# Side-chain replacements in a minibinder against DinB

The target was the damage-inducible protein DinB from a Pseudomonadales bacterium.

Target sequence: MMRTALSNALDQLQLILTELNRLPTQLGNEVYLDANVGRHLRHVLDHAEALKQALDTGLVDYDQRDRGNAVETDRLMAMQQLSLLRLWVQTEDLDNRRIAVASEIDCDNTQRMQFDSNLHREILYVINHTIHHAAHIKLALKQFGIALPDAIGIAPGTATHLRRSGADAASPCAH

Starting binder sequence: MIDLKGLSEEEKKNVLKYYKRFLKEKGLSEEIDVEIVEFNNMFIVIKVDDIYYFVTADSIVRLN

Modelled complex:
């Protein structure tokens, strides 16, 4: 259930990279940088990595960054980290458990807090965070003439609504 | 041994390129059982026993 849902969210990132890989290599690299695909992927992959580390430490810190990670500028590094995370999702014990969350809470002031949480709640957050960034990438790539499948960037609740109504896929940033 | 069933000719060409590089770099026989878990025009992921490798034109990285 949570394993499949998290895997499906990461698969949207795989589809994005697959579409860039259809371009001539130099153009794909230029788009990766100029459309900020690399920046979005770094943020998403850092969140998923923080979740992975929390299984060992009992604490997830979504504000911690991996210095020296080349994902933002090198899409092959993004593909490598995505493959590692997708393997982790398929092989890890994802039974629910208590974990703590550390985060900055205020855009105007430096304020860190720690919260009691659980693995499944944080998996859900990472799913929605991933889909949100996928929606931003989809819009950015459209400006470069690159269309992604309509399902990319659609939140789970919106996707369920659309299946029930038979309507076309809504805006990537829908509700 | 490698199973390419269901792949297009272009896909087979790409997978075999990285697979042959993997065998050469690891000094492994074509007789070993492998599974191609993921592939595209830039890399493959090969499973040997319970170990997964990310293989490109220039590198081989163990994932687990």
């Amino acid at each position: 259930m949570m394993r499949t849902a998290l895997s499906n969210a990461l698969d949207q990132l795989q589809l994005i990279l697959t579409e860039l890989n259809r371009l001539p290599t130099q153009l794909g690299n230029e788009v990766y940088l100029d459309a900020n695909v690399g920046r979005h992927l770094r943020h998403v992959l850092d969140h998923a990595e923080a979740l992975k580390q929390a299984l060992d430490t009992g604490l997830v810190d979504y504000d911690q960054r991996d210095r020296g990670n080349a994902v933002e500028t090198d899409r092959l590094m993004a593909m490598q980290q995505l493959s590692l995370l997708r393997l982790w999702v398929q092989t890890e014990d994802l039974d629910n458990r208590r974990i703590a969350v550390a985060s900055e809470i205020d855009c105007d002031n430096t304020q860190r807090m720690q919260f009691d949480s659980n693995l499944h709640r944080e998996i859900l957050y990472v799913i929605n965070h991933t889909i949100h960034h996928a929606a931003h990438i989809k819009l950015a790539l459209k400006q470069f003439g690159i269309a992604l499948p309509d399902a990319i960037g659609i939140a789970p609740g919106t996707a369920t609504h659309l299946r029930r109504s038979g309507a076309d896929a809504a805006s990537p940033c829908a509700h | 041994m490698i199973d390419l069933k269901g792949l297009s000719e272009e896909e087979k060409k790409n997978v075999l390129k990285y697979y042959k590089r993997f065998l050469k770099e690891k000094g492994l026989s074509e007789e070993i059982d492998v599974e191609i878990v993921e592939f595209n025009n830039m890399f493959i992921v090969i499973k040997v026993d319970d170990i997964y490798y990310f293989v490109t034109a220039d590198s081989i990285v163990r994932l687990n």

All structures and outcomes described here were computed, and none was measured in an experiment.

## Trial 1: E to V at position 38, Y to H at 52, F to H at 54

These replacements caused a large loss of predicted affinity. On the binder's strands, E38 had formed a hydrogen bond with target S83 and a salt bridge with R86, Y52 had rested on target L87, and F54 had covered target L76, M79, Q80 and S83. The variant could not be placed reliably, but valine cannot make those polar bonds, and histidine probably suited the greasy helical surface less well.

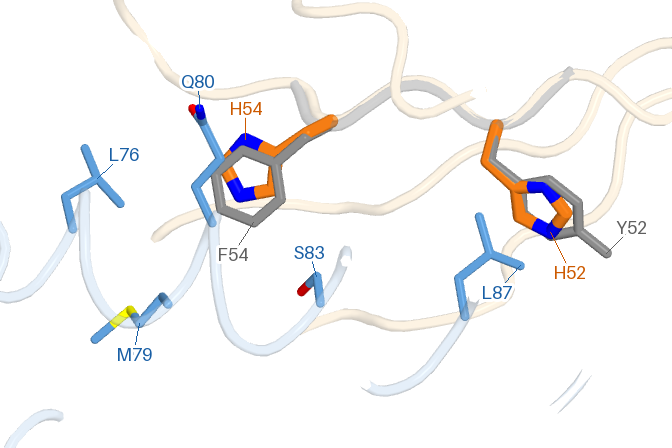
Binder F to H at 54 and Y to H at 52, overlaid on the earlier pose near target L76, M79, Q80, S83 and L87, with old side chains gray, new ones orange and target residues blue. Only one of the repeated predictions is pictured each time, with dashes for its possible hydrogen bonds; only those that persist from model to model count as bonds in the text.

## Trial 2: E to V at position 38, L to M at 63

Modelled binding was far worse than for the best design so far, still the starting sequence. Binder L63 had lain in a loop against target S83 and L84. Methionine is also hydrophobic, so the missing carboxylate at 38 seemed the likelier cause, though no trustworthy pose emerged to check this.

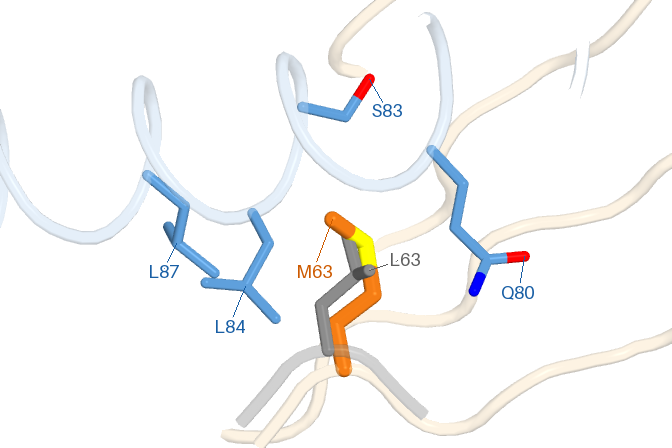
Binder L to M at 63, overlaid on the earlier pose near target S83 and L84.

## Trial 3: E to Q at position 38, M to I at 42, N to S at 64

This combination was predicted to be detrimental to binding. Binder loop residue M42 had touched target L76 and M79, and the terminal N64 had touched target L87. The new contacts were uncertain, but glutamine, despite resembling glutamate, has no charge for a salt bridge.

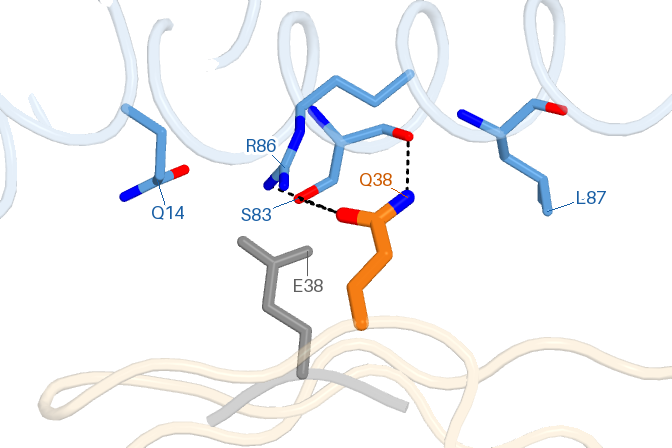
Binder E to Q at 38, with target S83 and R86.

## Trial 4: E to H at position 38, L to I at 63

Predicted engagement of the target waned, and the variant's placement was unclear. Histidine offered target R86 no negative charge, while isoleucine, branching nearer the backbone, may have fitted differently against target L84.

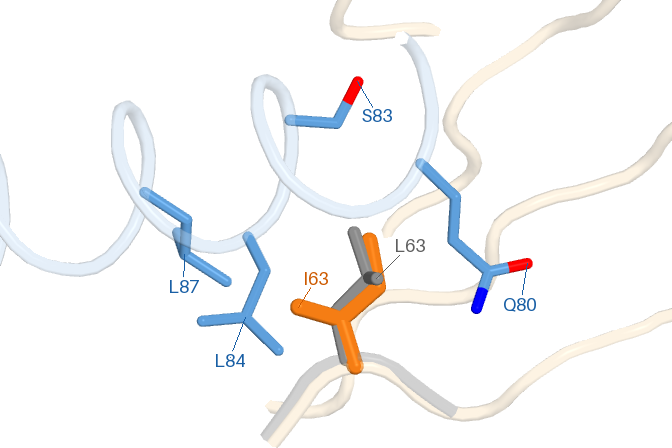
Binder L to I at 63, overlaid on the earlier pose near target S83 and L84.

## Trial 5: E to R at position 38, Y to P at 52, L to T at 63

Here, computed binding got much worse, with no dependable arrangement of the chains. Arginine could have repelled target R86, proline could have disrupted the binder strand facing target L87, and threonine offered target L84 less hydrophobic surface.

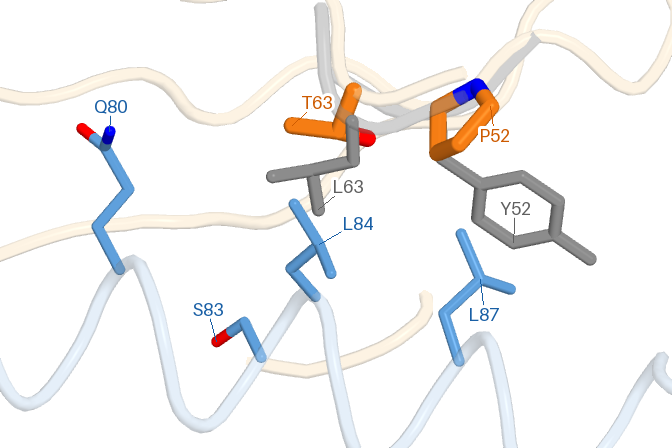
Binder L to T at 63 and Y to P at 52, overlaid on the earlier pose near target L84 and L87.

## Trial 6: L to F at position 63, N to G at 64

The expectation was that this pair greatly weakened binding, even with binder E38 intact. The geometry was unresolved, but a rigid ring may have fitted poorly against target S83 and L84, and glycine left no side chain for target L87.

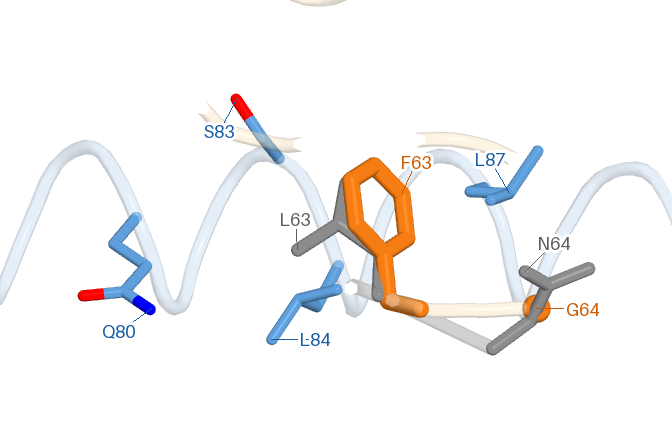
Binder L to F at 63 and N to G at 64, with target S83, L84 and L87.

## Trial 7: V to L at position 61, L to A at 63

With these replacements, much predicted affinity was lost, along with any clear pose. Binder V61 had sat on a strand against target Q80. Leucine added bulk there, while alanine at 63 probably fell short of target L84.

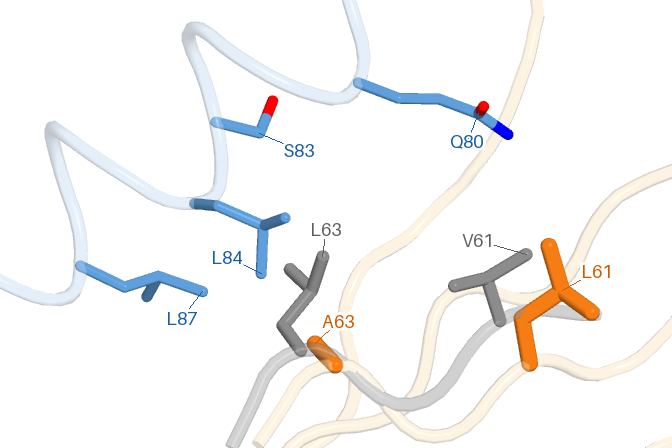
Binder L to A at 63 and V to L at 61, with target Q80, S83 and L84.

## Trial 8: N to D at position 41, L to I at 63, N to D at 64

Modelled binding fell below that of the best design so far. Binder loop residue N41 had hydrogen-bonded to the backbone of target N21. Aspartate cannot donate such a bond, but with the pose uncertain, this could not be separated from the changes at the binder's tail.

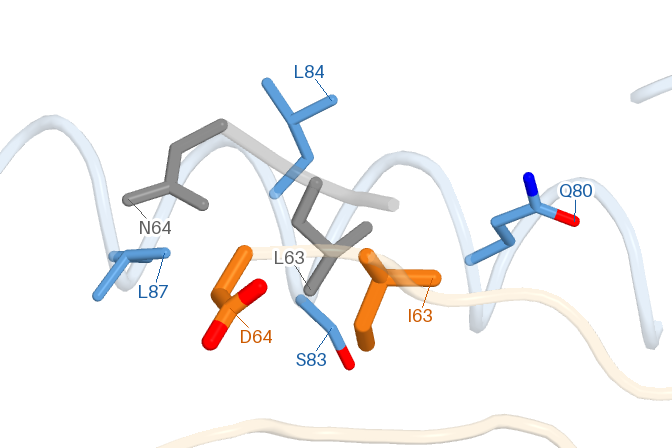
Binder L to I at 63 and N to D at 64, with target S83, L84 and L87.

## Trial 9: V to A at position 34, F to H at 43

This pair was predicted to benefit binding, and the variant became the best design so far. Binder loop position 34 made no steady target contact before or after. On a binder strand, F43 had leaned on target L76 and M79; histidine kept M79 and added a hydrogen bond to target S83, plausibly because its ring can both pack and bond.

Binder N41 gained hydrogen bonds to target N21 and the T18 backbone, and binder E38 settled against target S83. Binder M42 left target L76 and M79, and binder N64 loosened from target L87. Neither replacement was tested alone.

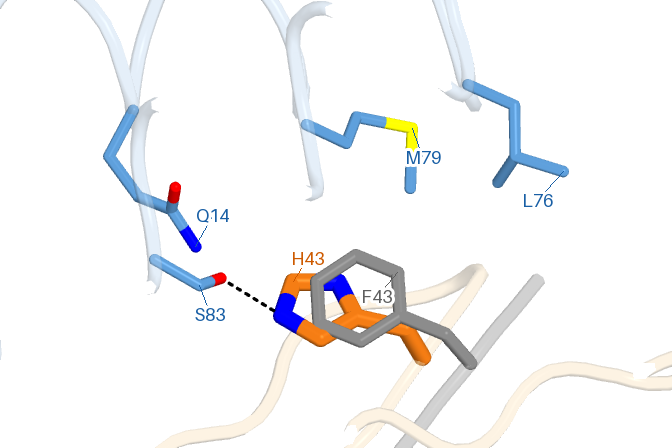
Binder F to H at 43, with target L76, M79 and S83.

## Trial 10: E to Y at position 10, E to Q at 38, L to A at 63

Computed engagement dropped sharply from that of the trial 9 design, leaving no credible pose. Binder E10, in a helix, had only grazed target R22. Losing the charge at 38 and the leucine at 63 probably mattered more.

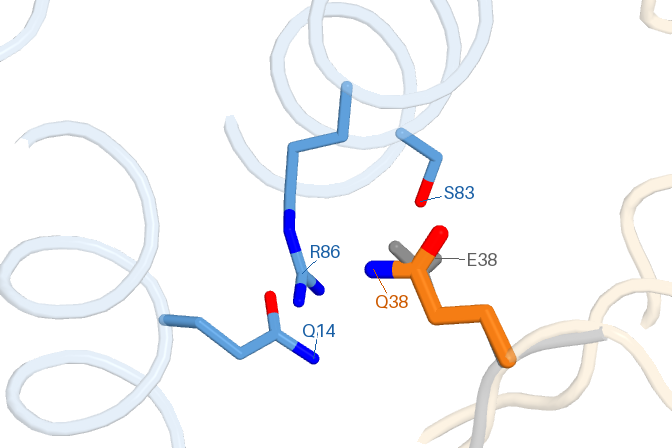
Binder E to Q at 38, overlaid on the earlier pose near target S83 and R86.

## Trial 11: I to L at position 36, N to D at 40, V to A at 61

This time predicted binding got much better, and all three replacements were carried forward with those of trial 9. Binder N40, on a strand, had only brushed target Q14, T18, N21 and M79. Aspartate nestled against T18 and N21 and hydrogen-bonded to N21, whose amide is a natural donor to a carboxylate.

Binder position 36 still had no steady target contact, and A61 largely withdrew from target Q80. Binder M42 reached target R75, while binder N41 gave up its recent hydrogen bonds and E38 its packing on target S83. The contacts pointed to D40, but no variant isolated it.

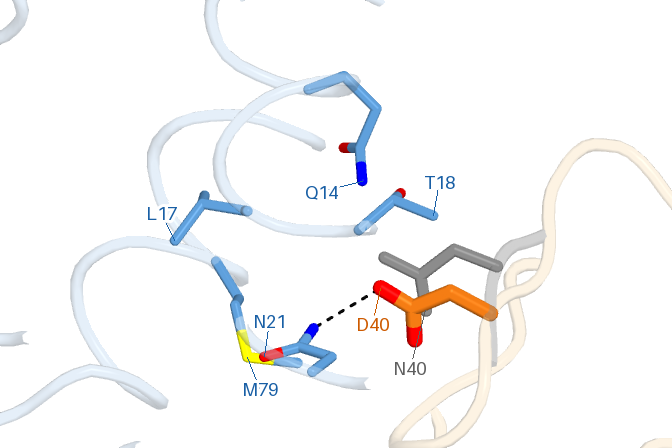
Binder N to D at 40, with target Q14, T18, N21 and M79.

## Trial 12: N to Y at position 41, H to K at 43, F to Q at 54

These replacements were expected to weaken binding greatly relative to the trial 11 design. Binder N41 had by then been only lightly touching target N21 and R22, whereas binder H43 and F54 both rested on target M79. No reliable complex emerged, perhaps because charged and polar chains had displaced the rings covering that methionine.

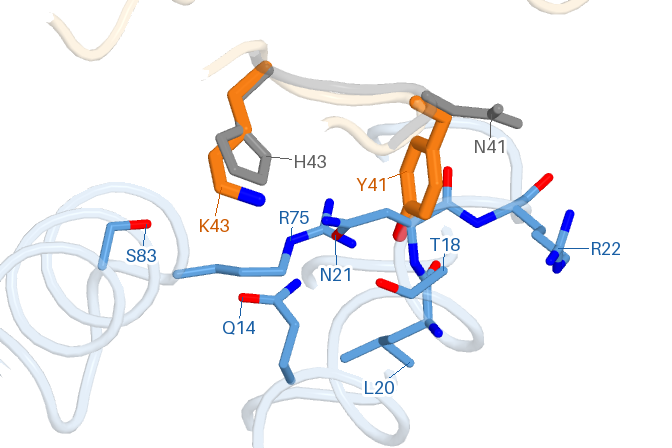
Binder N to Y at 41 and H to K at 43, overlaid on the earlier pose near target N21, R22 and S83.

## Trial 13: E to Q at position 38, F to L at 54, N to E at 64

Predicted affinity fell steeply as a result, and the binder shifted. Binder Q38 touched and hydrogen-bonded to target R86 but lost the salt bridge and the bond to target S83. Binder L54 kept target M79 and Q80 without reaching S83, and E64 merely skimmed target L84.

Binder D40 traded its hold on target N21 for a hydrogen bond to T18, and binder M42 moved from target R75 to T18 and R22. Chemically similar side chains apparently could not hold the original alignment.

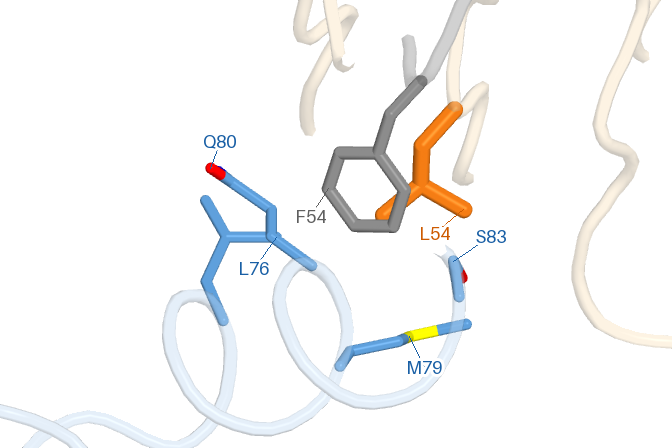
Binder F to L at 54, with target M79, Q80 and S83.

## Trial 14: E to L at position 38, L to D at 63

Computed binding was far poorer than for the best design so far. The pose was indeterminate, but both changes looked mismatched, offering a hydrocarbon to charged target R86 and a charge to hydrophobic target L84.

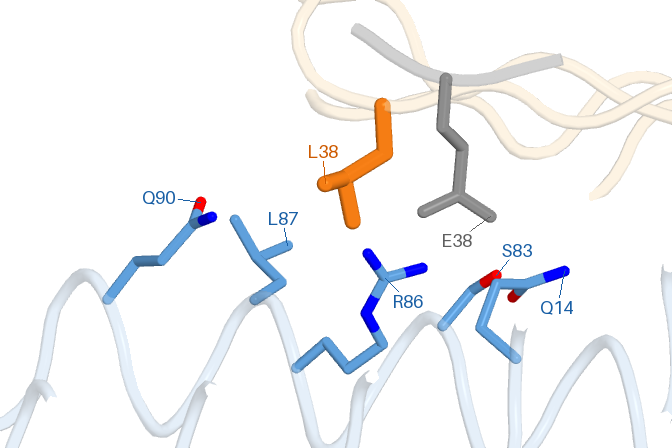
Binder E to L at 38, with target S83 and R86.

## Trial 15: E to R at position 38, D to S at 40, Y to D at 52

This set was predicted to be highly detrimental and gave no convincing placement. It reversed the charge facing target R86, shortened the partner of target N21, and swapped the ring on target L87 for a carboxylate. Any of these could have contributed.

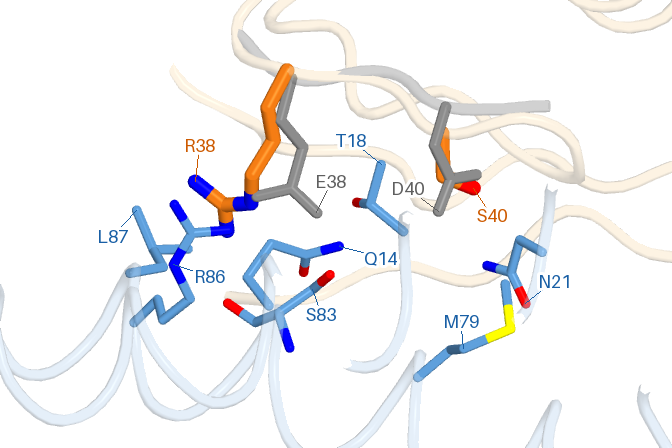
Binder E to R at 38 and D to S at 40, overlaid on the earlier pose near target T18, N21, S83 and R86.

## Trial 16: M to N at position 42, Y to F at 52

Modelled engagement waned markedly. Binder M42 had spanned target N21 and R75, but the shorter asparagine reached only N21. Binder F52 still lay on target L87. The lost reach and the missing tyrosine hydroxyl were both candidates, though so small a change in contacts did not fully explain the drop.

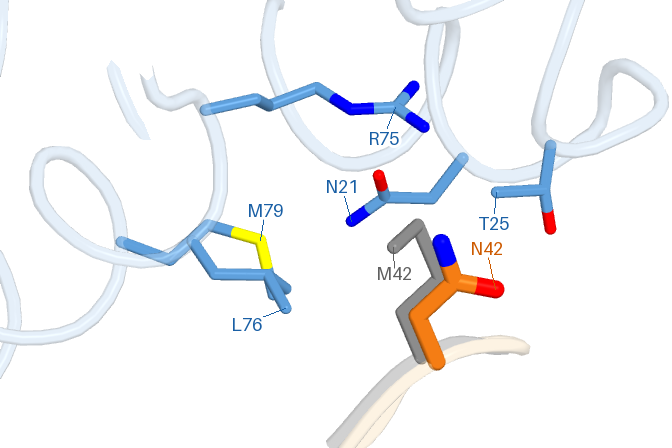
Binder M to N at 42, with target N21 and R75.

## Trial 17: D to E at position 40, A to I at 61, N to Q at 64

With this set, predicted binding got worse. The longer binder E40 left target T18 and N21 for Q14 and a salt bridge with R86. Binder I61 regained target Q80, and Q64 brushed target L84 and L87. Binder N41 took up bonds to target T18 and N21, while M42 lost target R75. The new contacts apparently did not compensate for those given up.

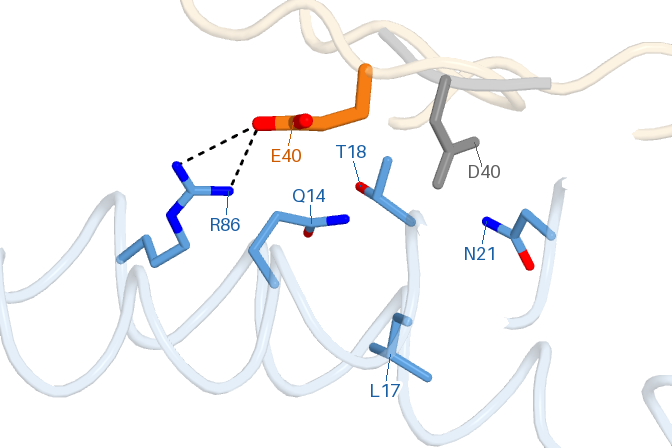
Binder D to E at 40, with target Q14, T18, N21 and R86.

## What the target wants from a binder

The best design overall came from trial 11 and was predicted to bind far better than the start, with a confidently modelled interface. It carried V to A at 34, I to L at 36, N to D at 40, F to H at 43 and V to A at 61.

Final binder sequence: MIDLKGLSEEEKKNVLKYYKRFLKEKGLSEEIDAELVEFDNMHIVIKVDDIYYFVTADSIARLN

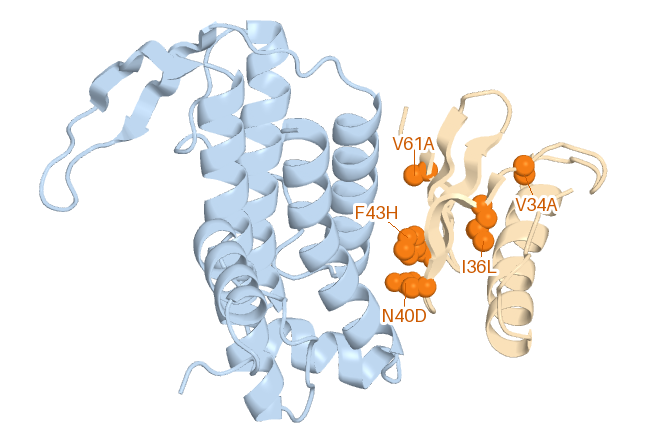
The final complex, with the target pale blue, the binder pale orange and side chains that differ from the start as orange spheres.

The predictions favored two acidic anchors on the binder: glutamate at 38 for target S83 and R86, and the shorter aspartate at 40 for target T18 and N21. They also favored close packing along the target's helices, with binder M42 reaching N21 and R75, H43 on M79, F54 across M79, Q80 and S83, Y52 on L87, and L63 on S83 and L84. A small residue sufficed at 61.

Because replacements always came in groups, individual preferences remain inferences. Still, every variant that altered binder E38, Y52, F54 or L63 scored as a weaker predicted binder. The predictions argued against removing or reversing the charge at 38, lengthening 40, shortening 42, and putting charged side chains against target M79, L84 or L87.